User: Which surface of 3-oxoacyl-[acyl-carrier-protein] reductase does this 69-residue minibinder cover?

Target: MTDTDSIEAVLKQINEEFGAIDILVNNAGITRDNLLMRMKDDEWTDIMDTNLTSIFRLSKAVLRGMMKKRQGRIINVGSVVGTMGNAGQTNYAAAKAGVIGFTKSMAREVASRGVTVNTVAPGFIETDMTKALNDEQRAATLANVPAGRLGDPREIASAVAFLASPEAAYITGETLHVNGGMYMV

Starting binder: SPFRPGVPVLWVFVFRLEDGREVNRRVLLLPPPTEADVTRIARENFERARRRHGLQPAVEVRLAYRAAL

The two are predicted to dock like this:
């Protein structure tokens, strides 16, 4: 029950009671890693649906309200993998690369209405899984991170907060890379 | 936690100014990391906007609504 029409109906009721959405953060990211040779169709479709189509559905659902009030912030959480790629992640990488293109096209459509659309592309961020790594595994993970540490989720939240702020009004269609120097553009 | 992967959550914060006016911020987030992070996003957005428009600081912030969509 997450199709665009159902979401739009709920948001119409919310808009009448509270007003249009100010900030949309699309932080959808699951993985279904497999080598392409062995990748099953549902491993592909689940990733594309969850990590990319969901962004389309929510962005479409909030768009009319944001454009009408001439104010809005859409922040899509991408990944360094969307630009660099990673073995075993053709599905995830394709979805995250697609977010960048989606961000740019939507930004061009809505910029004249005071709505910005941007991507934050995290590198390696500390999680429960990375906290469980032994010293050797952690060192291998960090080998390509010039900062010498994993990022903190709060550092990603800070980037999102900045892009959502009025000070970011001239930033749109952009990808902000937050990765400790792992990937430089 | 009411937060499920793939289910968006709407948060509505109300900032009350010294003169009694209220300003709302509506954040839709899929899926949220924590309530503290969402609150920070909304508060920073309000604070920066109010400085730009010359509004008073908020004397109160409350969460008026939270629901999964």
């Amino acid at each position: 029950m997450t199709d665009t029409d159902s979401i739009e109906a709920v948001l119409k009721q919310i808009n009448e009671e509270f007003g249009a959405i100010d900030i949309l953060v699309n932080n959808a990211g699951i993985t279904r890693d497999n080598l392409l040779m062995r990748m099953k169709d549902d491993e592909w479709t689940d990733i594309m649906d969850t990590n990319l189509t969901s962004i389309f559905r929510l962005s479409k659902a909030v768009l009319r309200g944001m454009m009408k009030k001439r104010q809005g912030r859409i922040i899509n959480v991408g990944s360094v993998v969307g630009t660099m790629g990673n073995a075993g992640q053709t599905n995830y990488a394709a979805a995250k690369a697609g977010v960048i293109g989606f961000t740019k096209s939507m930004a061009r459509e809505v910029a004249s209405r005071g709505v910005t659309v941007n991507t934050v592309a995290p590198g390696f961020i500390e999680t429960d899984m990375t906290k469980a790594l032994n010293d050797e595994q952690r060192a291998a993970t960090l080998a390509n991170v010039p900062a010498g540490r994993l990022g903190d989720p709060r550092e990603i939240a800070s980037a999102v907060a900045f892009l959502a702020s009025p000070e970011a009004a001239y930033i749109t269609g952009e990808t902000l890379h937050v990765n400790g120097g792992m990937y430089m553009v | 936690s009411p937060f499920r992967p793939g289910v968006p959550v709407l948060w509505v914060f109300v900032f009350r100014l010294e003169d009694g006016r209220e300003v709302n911020r509506r954040v839709l987030l899929l899926p949220p990391p924590t309530e503290a992070d969402v609150t920070r996003i909304a508060r920073e957005n309000f604070e920066r906007a109010r400085r730009r428009h010359g509004l008073q600081p908020a004397v109160e912030v409350r969460l008026a609504y939270r629901a999964a969509l």

Model: It covers a target strand and the helices on either side. The binder's second strand pairs with the target backbone from Asp22 to Asn27, its sheet meets target Ile14 and Phe18, and its helix lies over target Ala157 through Glu167. All structures and outcomes here are model predictions, so experiments might show different effects on binding. Each mutant is compared with the parent, the best design so far.

User: Binder Arg26 forms a salt bridge with target Asp22 and hydrogen bonds to the Phe18 and Ala20 backbones. What does Arg26Tyr do?

Model: It is about level by the score, so the parent stays. Tyrosine keeps the Phe18 bond and strand pairing but loses the salt bridge and Ala20 bond. Relief from repulsion by target Lys69 may offset that.

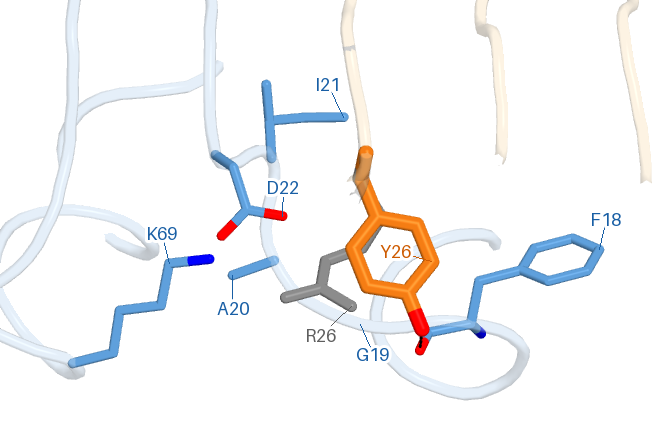
Arg26Tyr, with the old side chain gray, the new one orange, and target residues including Phe18, Asp22 and Lys69 blue. Dashes in these pictures mark polar contacts in a single prediction; some don't hold up in repeat predictions, and the text doesn't count them.

User: Binder Leu30 touches target Ala28 and Leu58 and pairs with the Val25 and Asn27 backbones. How does Leu30Thr fare?

Model: This mutant is superior by the score and becomes the parent. Threonine keeps the Val25 pairing and rests against Asn27. A polar side chain may better suit this end of the target strand.

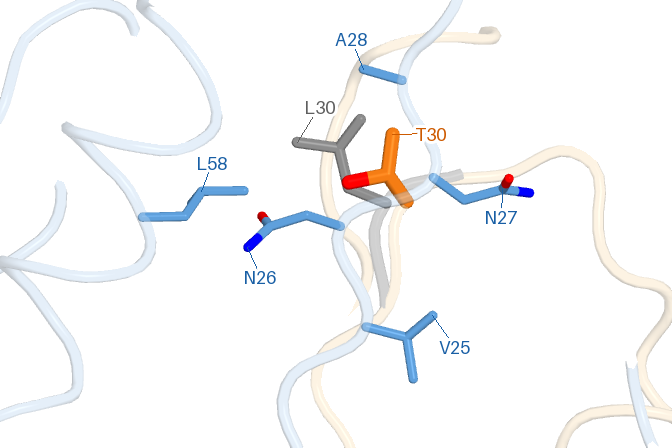
Leu30Thr beside target Val25, Asn27, Ala28 and Leu58.

User: In the binder's helix, Ala49 only grazes target Pro166. What about Ala49His?

Model: The mutation is computed to be favorable and is carried forward. Histidine contacts target Gln71 and hydrogen bonds to it, probably reaching a partner too distant for alanine. Binder Arg25 also gains a salt bridge with target Asp22.

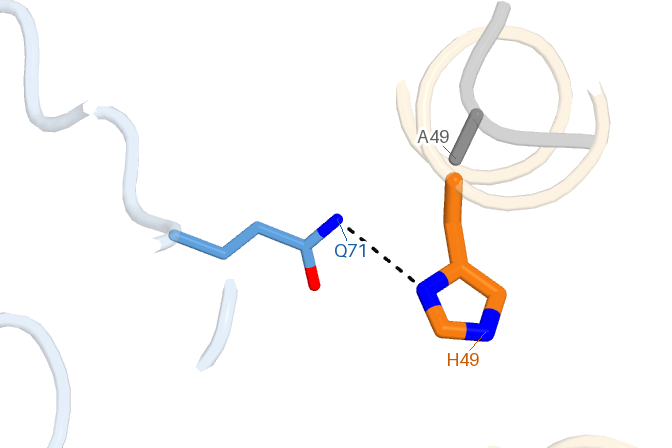
Ala49His near target Gln71, with the old binder laid onto the new pose.

User: Pro8, in a binder loop, rests on target Leu58. And Pro8Ile?

Model: By the score it is far inferior. Isoleucine still meets Leu58, while binder Leu69 loses target Leu11. That hardly explains so large a drop; proline's rigidity may hold the loop in shape.

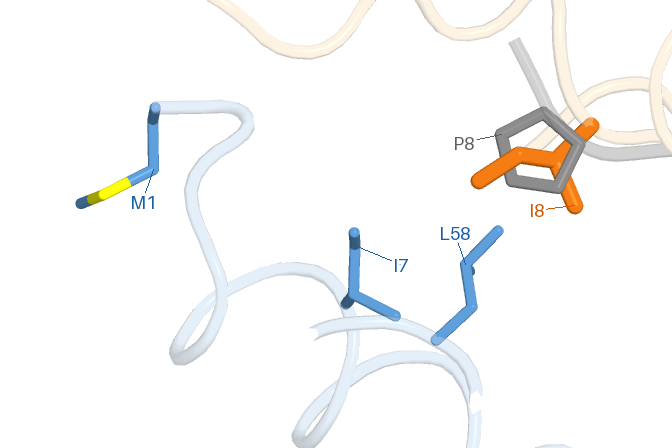
Pro8Ile with target Met1, Ile7 and Leu58.

User: Leu10, on the binder's first strand, contacts target Ile14. What comes of Leu10Phe?

Model: It is computed to be neutral, and leucine stays. The ring touches target Phe18 and Ile21 as well as Ile14, but leucine apparently covers this hydrophobic patch well enough.

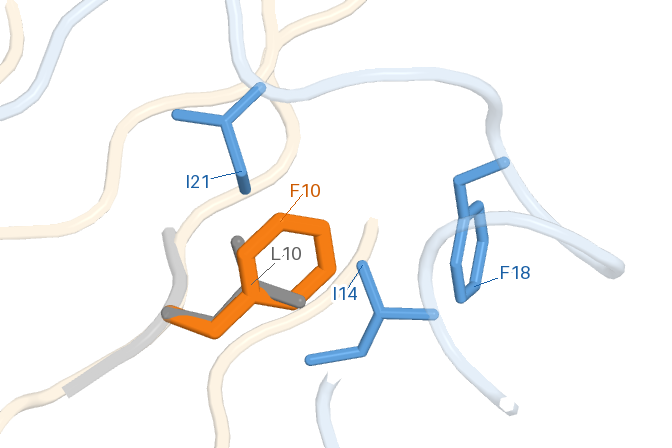
Leu10Phe among target Ile14, Phe18 and Ile21.

User: Glu44 in the binder's helix lies against target Ala161 and Ser165, near the like charge of Glu167. How does Glu44Trp compare?

Model: It is inferior to the parent by the score. Tryptophan keeps both contacts and adds target Phe162, but binder Pro31 loses its backbone bond to target Asn27. The bulky ring may shift how the binder sits.

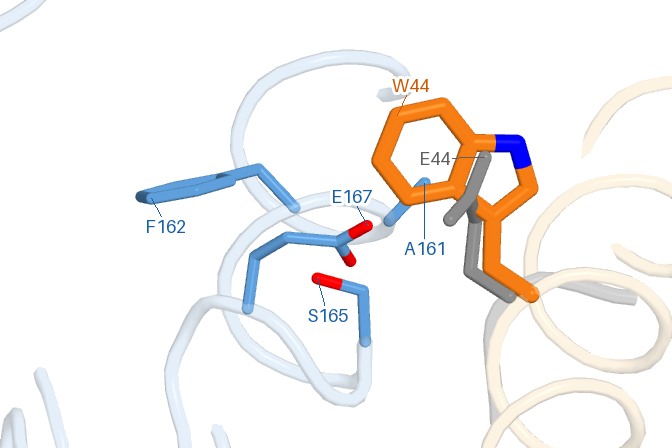
Glu44Trp with target Ala161, Phe162, Ser165 and Glu167.

User: Ala42, in the same helix, just brushes target Ile23. What happens with Ala42Leu?

Model: That mutation is computed to be strongly unfavorable. Leucine makes no more contact with Ile23, and binder Leu28 loses target Ile21. The larger side chain possibly crowds the binder's own core.

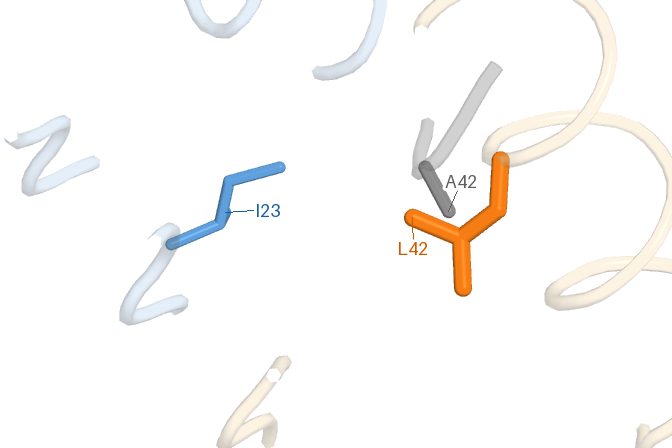
Ala42Leu near target Ile23.

User: Binder Asn45 sits against target Ile23. Does Asn45Gln change anything?

Model: The mutant is inferior by the score. Glutamine keeps Ile23 and adds target Ala164, but binder Arg25 loses its salt bridge and Pro31 its backbone bond. The extra length may nudge the paired strand out of place.

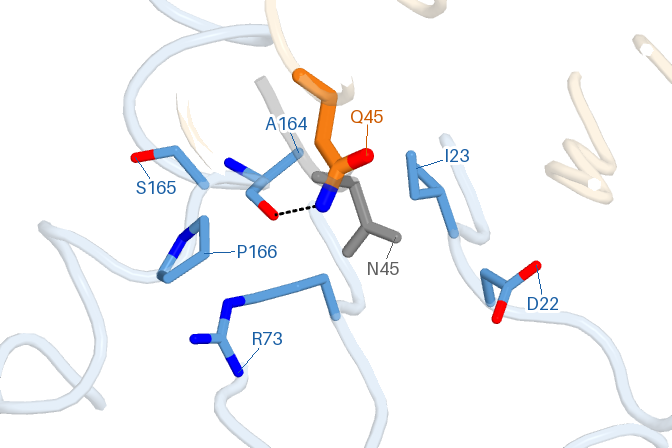
Asn45Gln with target residues including Ile23 and Ala164.

User: Binder His53, at the helix's end, has only a glancing contact with target Gln71. What about His53Ala?

Model: It is computed to be unfavorable. Alanine has no lasting target contact, and binder Thr30 and Glu44 lose target Ala28 and Ser165, respectively. Histidine's own faint contact does not explain the result, so its role may be indirect.

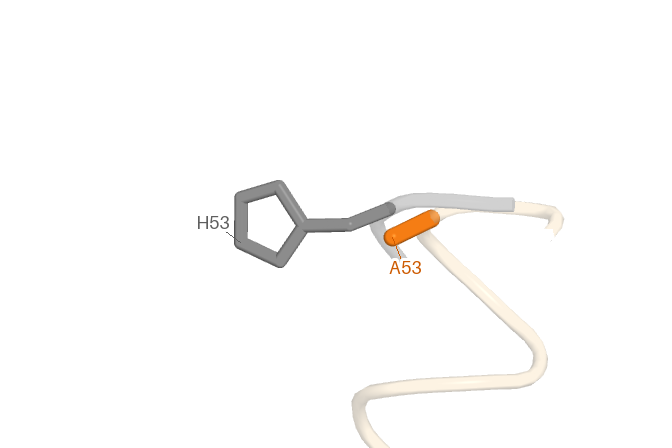
His53Ala, with the old binder laid onto the new pose.

User: Arg48 in the binder's helix touches target Arg73 and Pro166. How does Arg48Asp do?

Model: It is far superior by the score and becomes the parent. Aspartate keeps the Pro166 contact and forms a salt bridge with Arg73, while binder Arg52 now reaches target Gln71. The likely reason is that repulsion between two arginines gives way to attraction.

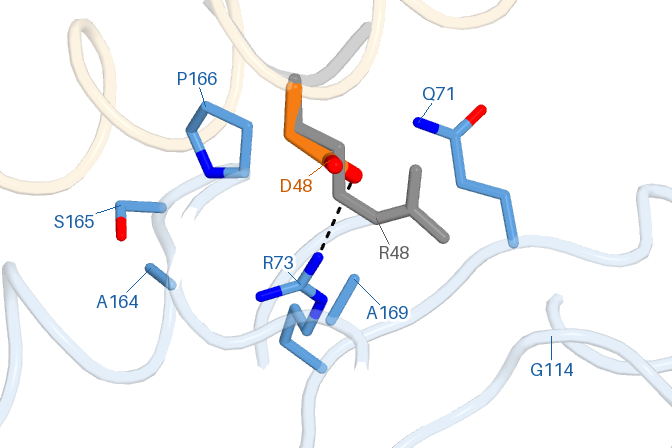
Arg48Asp with target residues including Gln71, Arg73 and Pro166.

User: Tyr65, on the binder's third strand, leans on target Phe18. And Tyr65Arg?

Model: The score is essentially unchanged, so tyrosine remains. Arginine keeps Phe18 and adds a salt bridge with target Glu17, which may be too exposed to water to contribute much.

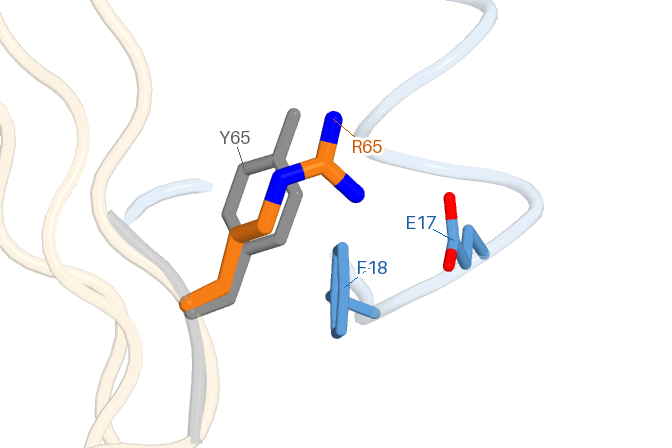
Tyr65Arg beside target Glu17 and Phe18.

User: Arg40 in the binder's helix hydrogen bonds to target Ser158 and touches Ala161. What does Arg40Glu give?

Model: A computed tie, which leaves the parent in place. Glutamate loses the hydrogen bond and only skims Ala161, suggesting that arginine's contacts matter little.

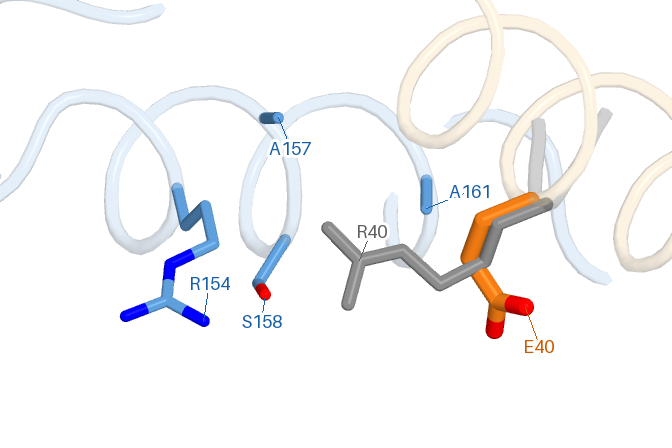
Arg40Glu with target Arg154, Ala157, Ser158 and Ala161.

User: Binder Arg26 still bonds to target Phe18, Ala20 and Asp22. What about Arg26Asp?

Model: It is computed to be strongly unfavorable. The binder cannot be placed reliably, so its contacts are uncertain. Since tyrosine is tolerated, losing the salt bridge is unlikely to be the whole cause. Aspartate probably repels Asp22 and is too short to cover the target loop.

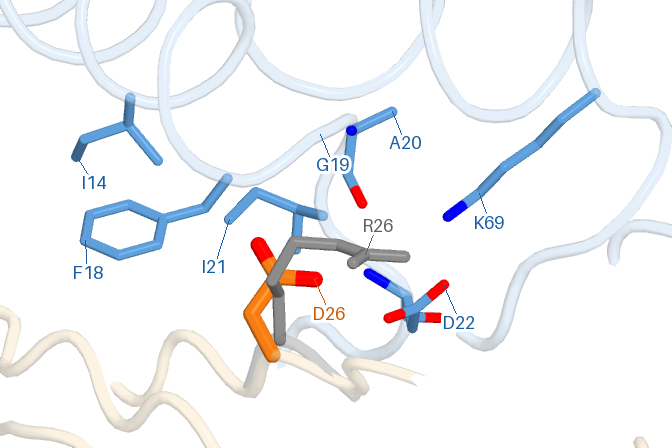
Arg26Asp laid onto the parent's pose, near target Phe18, Ala20, Asp22 and Lys69.

User: Binder Thr30 now bonds to the backbones of target Val25 and Asn27. How does Thr30Gln compare?

Model: The two are comparable by the score, and threonine is kept. Glutamine gives up the Val25 pairing but bonds to the target backbone at Asn27 and Ala28. This fits a preference for polarity more than for one shape.

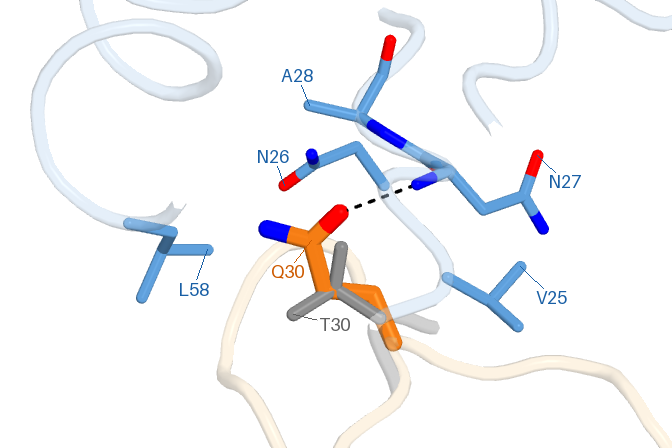
Thr30Gln beside target Val25, Asn27 and Ala28.

User: Leu28, on the binder's second strand, nestles against target Ile21 and Leu24 and pairs with Ile23 and Val25. What does Leu28Arg do?

Model: This mutant is far inferior by the score. The pairing and contacts persist, and arginine also reaches target Leu11. The likely cost is burying a charge among hydrophobic side chains with nothing to balance it.

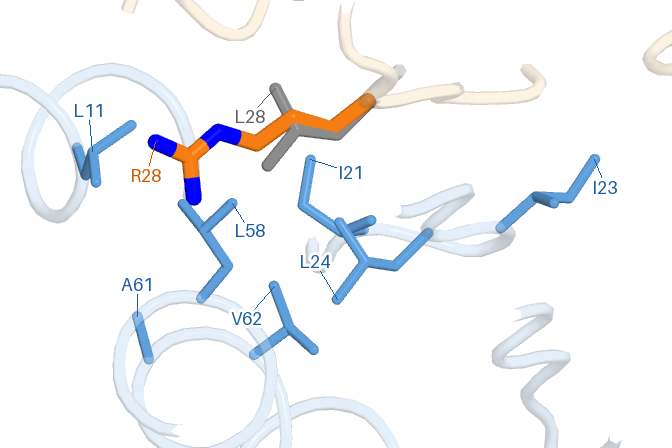
Leu28Arg among target residues including Leu11, Ile21 and Leu24.

User: Pro33, in a binder loop, makes no consistent contact with the target. And Pro33Phe?

Model: It is computed to be favorable, making this mutant the parent. Phenylalanine settles against target Val25, Asn27, Ala157 and Val160, probably filling a largely hydrophobic gap between the target's strand and helix.

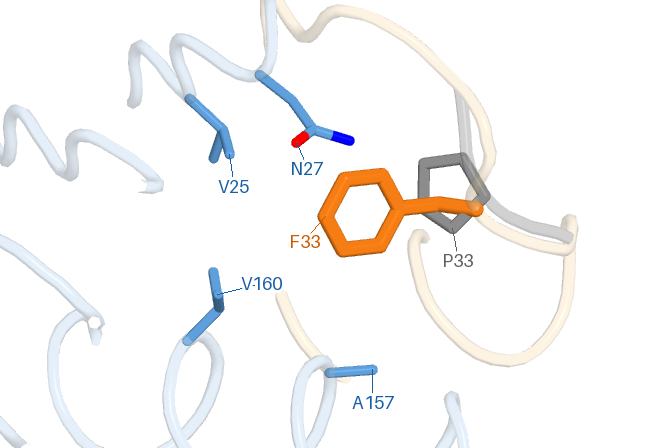
Pro33Phe with target Val25, Asn27, Ala157 and Val160.

User: In this parent, binder Arg40 bonds to target Ser158 and the Arg154 backbone. How does Arg40Asp fare?

Model: It is computed to be neutral, so arginine stays. Aspartate loses both bonds and scarcely reaches target Ala161. As with glutamate, the position seems to contribute little.

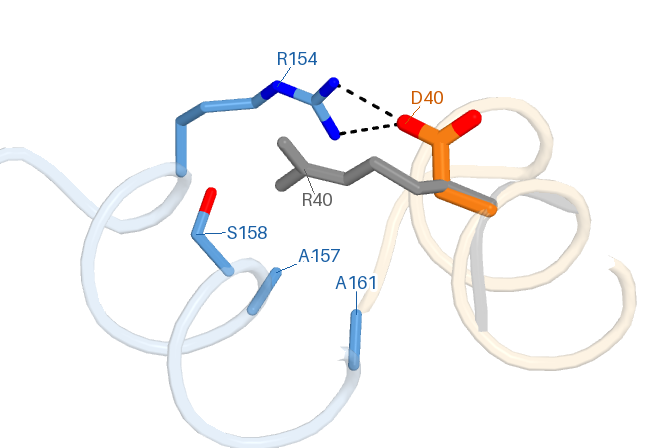
Arg40Asp near target Arg154, Ala157, Ser158 and Ala161.

User: Ile41 in the binder's helix contacts target Ile23, Val160 and Ala161. What about Ile41Val?

Model: By the score it roughly matches the parent, which is retained. Valine loses Val160 but keeps Ile23 and Ala161, apparently enough hydrophobic contact here.

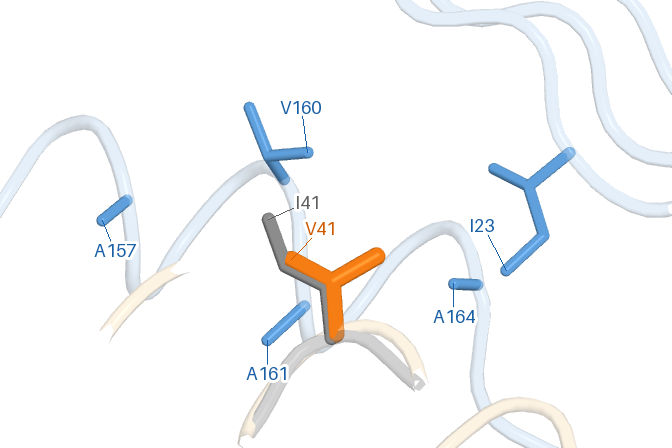
Ile41Val with target residues including Ile23, Val160 and Ala161.

User: Which design is best overall?

Model: The one carrying Leu30Thr, Pro33Phe, Arg48Asp and Ala49His. It is far superior to the start by the score, and its interface is predicted with confidence.

Final binder: SPFRPGVPVLWVFVFRLEDGREVNRRVLLTPPFTEADVTRIARENFEDHRRRHGLQPAVEVRLAYRAAL

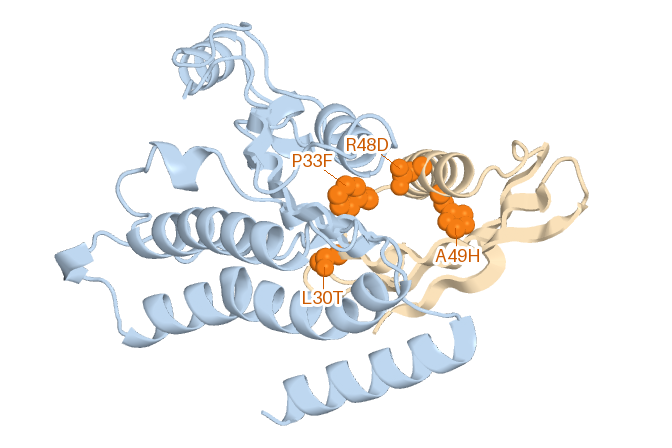
The final complex, with the target pale blue, the binder pale orange, and side chains that differ from the start as orange spheres.

User: What does this target want from a binder?

Model: The predictions favor a strand paired with target Asp22 through Val25, flanked by hydrophobic side chains: binder Leu28 against target Ile21 and Leu24, binder Leu10 over target Ile14 and Phe18, and binder Phe33 between target Val25 and Val160. At binder position 41, isoleucine or valine serves.

Around that core they favor matched polar groups, above all aspartate at binder position 48 opposite target Arg73, along with histidine at 49 for target Gln71 and threonine or glutamine at 30 for target Asn27. Binder positions 26 and 65 accept arginine or tyrosine, and 40 tolerates either charge.

On the binder, they disfavor arginine at 28, aspartate at 26, the larger residues tried at 42, 44 and 45, and replacing Pro8 with isoleucine or His53 with alanine. Extra contacts seem to help only where the chemistry matches and the rest of the binder can stay seated.